A nanobody against a helix of a Rhodobacterales serine protease

A valine near the end of a helix stands out at this site, offering a hydrophobic knob on a surface rich in charged side chains. It belongs to the target, a serine protease from Rhodobacterales, whose sequence here may cover just one domain. Every structure and binding effect described below is computed, and none is measured.

Target sequence: MRPFFLSILMLAGMPALADPMGLERVNALRDVQGLKPLVYDGRLAQAAQTHASDMAEHDYFSHKGRDGTDVGRRAAMAGYQWCFVAENIAKGQQSLDEVMTGWTDSPGHYRNMVDSRAEEMGLVQADSEVWVMVLGAPC

Starting nanobody: EVQLVESGGGLVQPGGSLRLSCAASGGTFSTNYMGWFRQAPGKEREFVAAIHSKFGVTAYADSVKGRFTISADNSKNTAYLQMNSLKPEDTAVYYCAKRVSLDSYDWGQGTLVTVSS

Folding the sequences together gives this model.
């Protein structure tokens, strides 16, 4: 295989650490807007996973969970004490590229990803086509 | 540390076009950000356009949206600014910028664009 001279992550001897899903993509949007990059947060990812799995398993599509929770409550239940929280959901896209394009082209979803208050994120895909991104900042 | 060399500036009539180039070399390229700023006489330097070269994501100042297009050629570490429908208000020294960190840029020497009849 050809050597990768641009970085250590393409060297065959050790796999690079996986970039958390979607983080680099959101941070590219934020970079051109002059915003601080987000940091991936496992608690926000857990809140996203819980909601994505629930929507996929029970075949519904809503920011409101079947238990009546919203994203703020789900984040708190995952142990995230937030002063800012927002959520993007999508259904039907088969790849990260498709879902990111759709969210970027949607003004409300785009605003969530480039909100200057956001500091952290999580993004998950459930089953084949349900996606949940949670953005937040602690108090 | 990063050397940035702008080219393509000049004198052009209103309504005309120019294409600026910015070639980056040397130093450490810790980000994918390439940007263009401009400074008219007696004014503060202002943002014009930026591109994230890995993903092709762009941003533009409102005053240039629809008229200017930023692009990048990663194989050459070069960014381009295609400037169409130029107006006298676009007259400025145009600076290329490479983001080094959130608050820090490397700057080129600038290239003068004059839009005048």

Residues are numbered sequentially along each chain, without an antibody numbering scheme. The valine is target Val32, which shares its helix with Glu24, Arg25, Ala28, Leu29, Asp31 and Gln33, ahead of a loop carrying Leu35 and Lys36. The binder's CDR2 lies along the helix, while CDR1 and CDR3 meet its end. Each round changes the parent, meaning the best design so far.

Round 1 changes binder Val57 to Arg and Leu102 to Asn. The valine rests on target Ala28, Leu29 and Val32, and the leucine on target Lys36. The pair is predicted to weaken binding greatly, so the parent stays. No reliable bound arrangement emerges, plausibly because polar groups replace nonpolar contacts, though either change could be responsible.

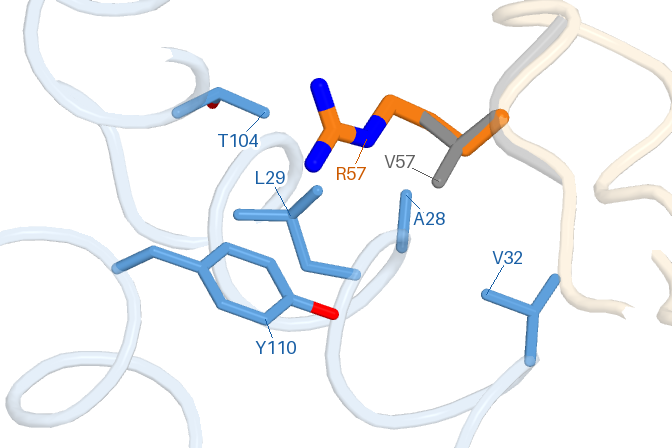
Val57 to Arg is overlaid on the parent's pose, with the old side chain gray, the new one orange and target residues, including Ala28, Leu29 and Val32, blue. Each close-up shows one of several predicted models, with close polar atoms joined by dashes; a bond that most other predictions lack is treated as absent in the text.

Round 2 changes binder Phe55, which lies against target Glu24, Arg25 and Ala28, to Ile. Predicted binding falls sharply, and Phe remains. The variant cannot be placed with confidence. A flat ring probably covers the long Glu and Arg side chains better than a short, branched group can.

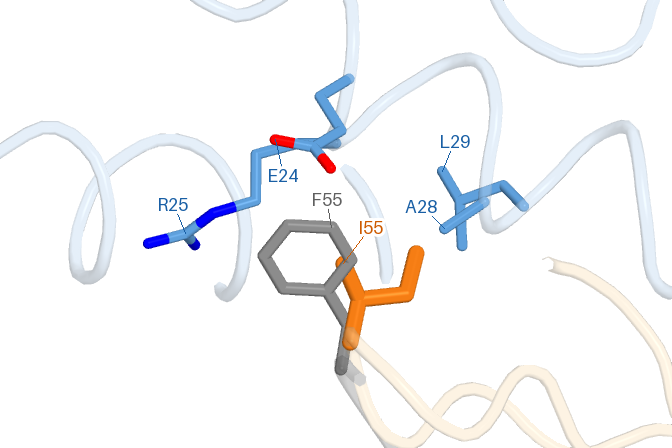
Phe55 to Ile is overlaid on the parent's pose beside target Glu24, Arg25, Ala28 and Leu29.

In round 3, binder Lys54, which touches target Glu24 and forms a salt bridge with it, becomes Pro. This is predicted to weaken binding severely and is dropped. The resulting geometry is uncertain, but proline both removes the charge and restricts the backbone, and either could hurt.

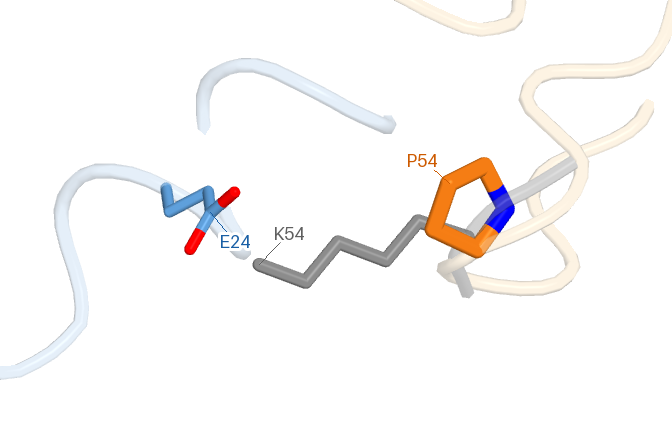
Lys54 to Pro is superimposed on the parent's pose near target Glu24.

Round 4 changes binder Val57 to Ile, over target Ala28, Leu29 and Val32. Modelled binding weakens, and Val stays. The complex is again poorly defined. Since Ile keeps the hydrophobic character and adds just one carbon, space here may be tight.

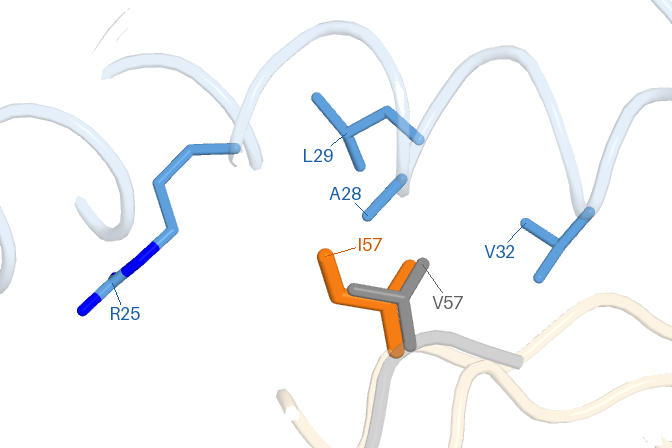
Val57 to Ile appears with target Arg25, Ala28, Leu29 and Val32.

Round 5 combines binder Val57 to Trp, on that same patch, with His52 to Leu, where the histidine touches target Ala28 and Asp31. The prediction is much weaker binding, and neither is kept. No dependable placement results. Crowding by Trp would fit the earlier changes at 57, although losing the histidine may also matter.

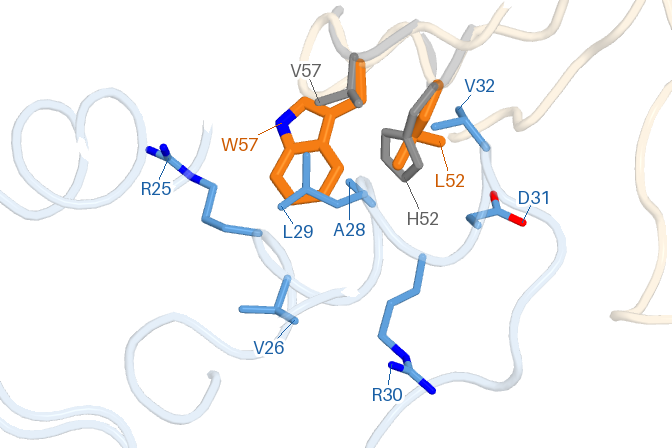
Val57 to Trp and His52 to Leu are overlaid on the parent's pose near target Ala28, Leu29, Asp31 and Val32.

Round 6 changes binder Phe55 to Tyr, against target Glu24, Arg25 and Ala28, and Ala59 to Asn, against target Val32. Together they are predicted to strengthen binding, and both enter the parent. Tyr55 retains the ring contacts and adds a hydrogen bond to Glu24. Asn59 hydrogen-bonds to the backbone of Val32 and also reaches target Gln33, while binder His52 loses touch with target Asp31. Either new bond could account for the gain.

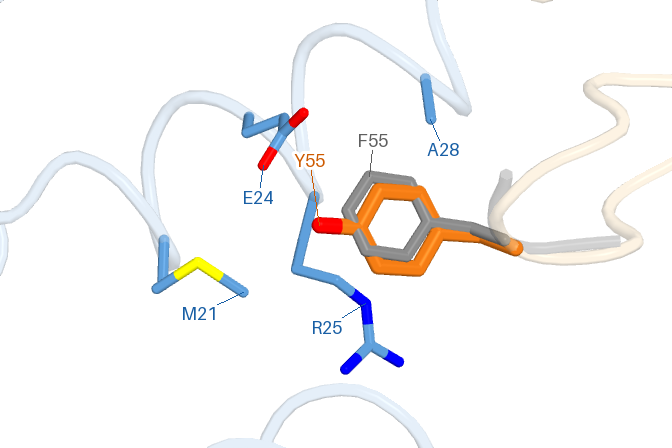
Phe55 to Tyr is shown among target Met21, Glu24, Arg25 and Ala28.

Round 7 changes binder Gly56, which has no lasting target contact, to Ser, and returns Asn59, on target Val32 and Gln33, to Ala. Binding is predicted to weaken, so the parent stands. Ser56 finds no partner, Ala59 touches only Val32 without the hydrogen bond, and binder Val57 slips off Val32. The lost bond may matter, or the loop may need glycine's flexibility.

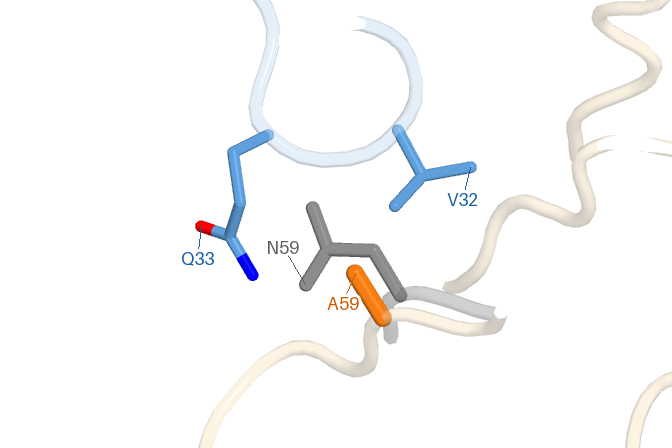
Asn59 to Ala is shown beside target Val32 and Gln33.

Round 8 again changes binder Asn59 to Ala, now with Thr31 to Ser and Tyr105 to Phe, at positions lacking steady target contact. This combination strengthens predicted binding and becomes the parent. Ala59 rests on target Val32, binder His52 regains target Asp31, and Ser31 and Phe105 stay off the interface. The contacts do not readily explain the gain. Asn59 is evidently dispensable here, which casts suspicion on Ser56 in round 7.

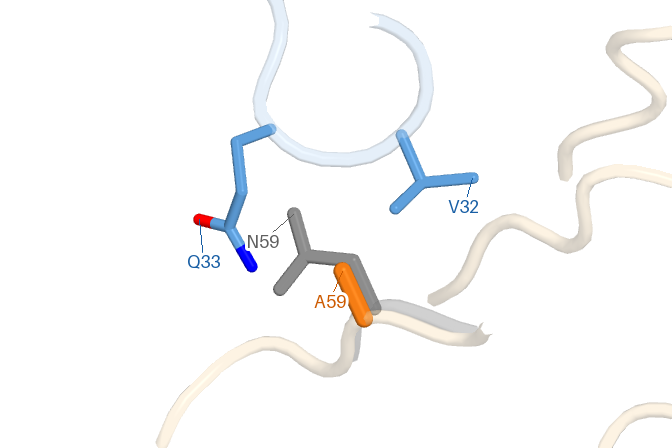
Asn59 to Ala appears with target Val32 and Gln33.

Round 9 changes binder Tyr55 to Glu, Thr58 to Val and Leu102 to Phe. On the target, the tyrosine bonds to Glu24, the threonine grazes Val32, and the leucine now meets both Leu35 and Lys36. A large loss of binding is predicted, and the set is discarded. With no trustworthy structure, one can only suspect the missing ring and a negative charge beside Glu24.

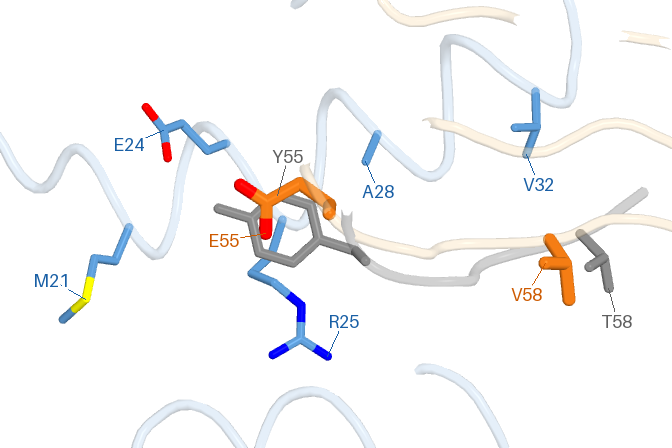
Tyr55 to Glu and Thr58 to Val are drawn with target Met21, Glu24, Arg25, Ala28 and Val32.

Round 10 changes binder Tyr33 to Arg, Ala50 to Ile and Lys54 to Tyr. Tyr33 touches target Asp31 and Val32, Ala50 also meets Val32, and Lys54 pairs with target Glu24. Computed binding is far weaker, leaving the parent in place. The variant has no well-defined position. Disturbed packing around Val32 and the forfeited salt bridge are both plausible causes.

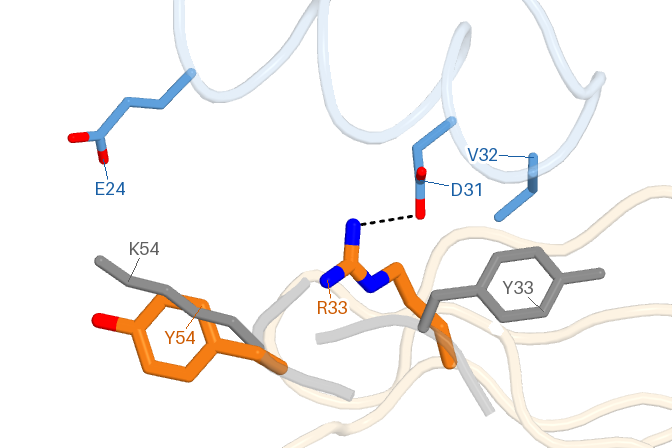
Tyr33 to Arg and Lys54 to Tyr appear with target Glu24, Asp31 and Val32.

Round 11 changes binder Tyr33 to Phe, over target Asp31 and Val32, and Leu102 to Gly, over target Leu35 and Lys36. Binder Ser101, with no steady partner, also becomes Leu. These changes are predicted to weaken binding greatly and are set aside. Phe33 preserves the ring's contacts, whereas neither Leu101 nor Gly102 holds the target, which points toward lost packing at 102 without proving it.

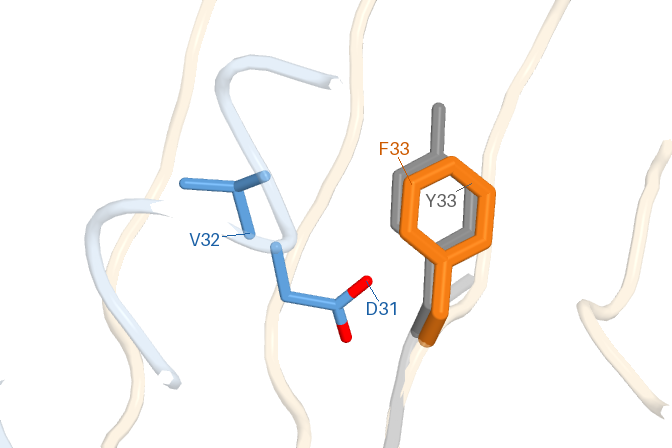
Tyr33 to Phe is shown against target Asp31 and Val32.

Round 12 changes binder Met34, which makes no persistent target contact, to Arg. Binding is predicted to strengthen, and Arg34 carries forward. It makes no steady contact either, so the interface offers no explanation. This position usually faces a nanobody's core, so folding would deserve an experimental check.

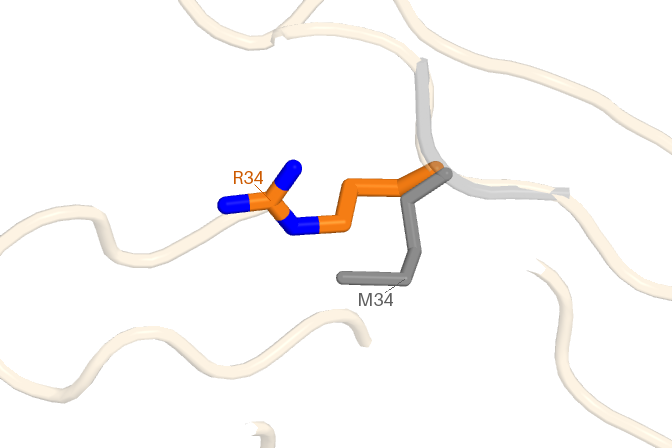
Met34 to Arg is shown with no target residue near enough to draw.

In round 13, binder Ala59, resting on target Val32, becomes Gln. Predicted binding drops steeply, and Ala stays. Yet Gln59 keeps Val32 and adds packing and a hydrogen bond with target Gln33. Extra contacts need not be favorable: Ala and Asn both fit here, and the longer Gln may cost more to immobilize and strip of water than it returns.

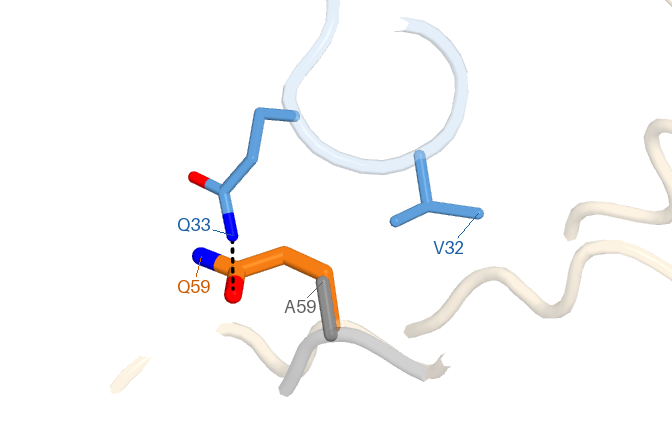
Ala59 to Gln is drawn beside target Val32 and Gln33.

Round 14 pairs binder Tyr33 to Phe, over target Asp31 and Val32, with Leu102 to Asp, over target Leu35 and Lys36. The pair weakens modelled binding and is not retained. Phe33 now touches only Asp31, and Asp102 merely brushes target Pro37, forming no salt bridge with Lys36. Lost hydrophobic contact at either position could be the reason.

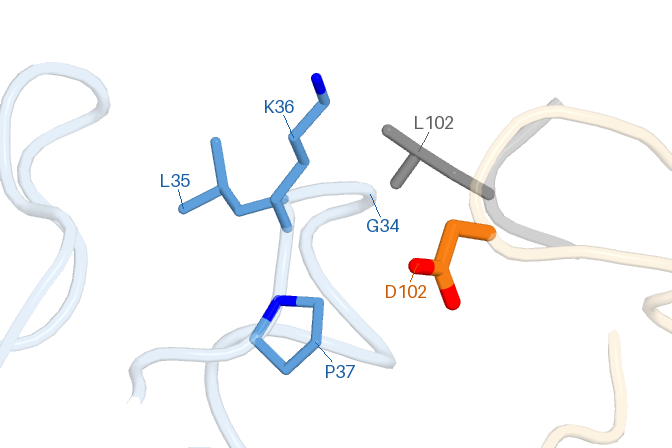
Leu102 to Asp appears near target Gly34, Leu35, Lys36 and Pro37.

Round 15 changes binder Tyr55 to Gln, Val57 to Ile and Arg99 to Lys. The first two cover the target helix from Glu24 to Val32, while Arg99 grips target Asp31 through a salt bridge and a hydrogen bond to its backbone. Much weaker binding is predicted, and the parent is unchanged. The new contacts cannot be assigned reliably. Ile57 is unfavorable alone in round 4, and losing the ring and arginine's branched bonding group may add to that.

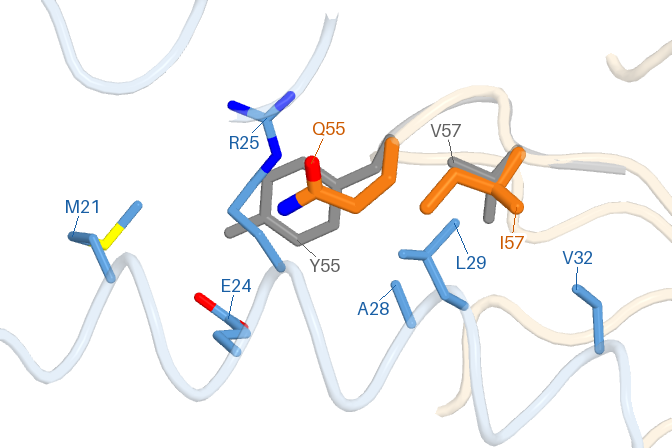
Val57 to Ile and Tyr55 to Gln are overlaid on the parent's pose near target Glu24, Arg25, Ala28, Leu29 and Val32.

Round 16 changes binder Ser31 to Thr, Arg34 to Met and Tyr55 to Phe. Only the tyrosine steadily touches the target, at Glu24, Arg25 and Ala28. These reversions are predicted to weaken binding greatly and are rejected. Phe55 keeps the packing but lacks the hydrogen bond, binder Lys54 gains packing against Glu24, and binder Val57 loses target Val32. The result fits benefits from both Arg34 and Tyr55, without separating them.

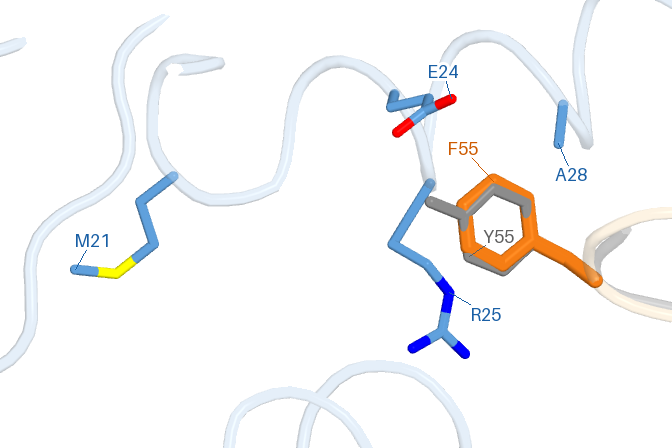
Tyr55 to Phe is shown among target Met21, Glu24, Arg25 and Ala28.

The best design is the parent from round 12, predicted to bind far more strongly than the start. It carries Thr31 to Ser, Met34 to Arg, Phe55 to Tyr and Tyr105 to Phe.

Final nanobody: EVQLVESGGGLVQPGGSLRLSCAASGGTFSSNYRGWFRQAPGKEREFVAAIHSKYGVTAYADSVKGRFTISADNSKNTAYLQMNSLKPEDTAVYYCAKRVSLDSFDWGQGTLVTVSS

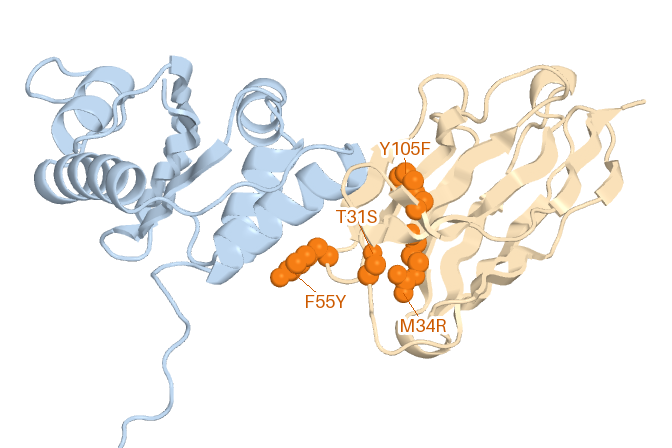
The final complex shows the target in pale blue and the binder in pale orange, with side chains that differ from the start as orange spheres.

The predictions favor a snug cradle for target Val32, built from the binder's Tyr33 ring and compact Ala50, Val57 and Ala59, with His52 alongside on target Ala28 and Asp31. They favor an aromatic ring at binder position 55, probably best as Tyr bonding to target Glu24. The preferred designs also keep positive Lys54 and Arg99 opposite target Glu24 and Asp31, and hydrophobic Leu102 against the target loop, though Arg99 and Leu102 are only ever changed in company. Binder Arg34 helps for reasons the contacts do not reveal. The predictions argue against enlarging position 57, placing a long side chain at 59, removing the ring at 55, putting proline at 54, or making 102 tiny or polar.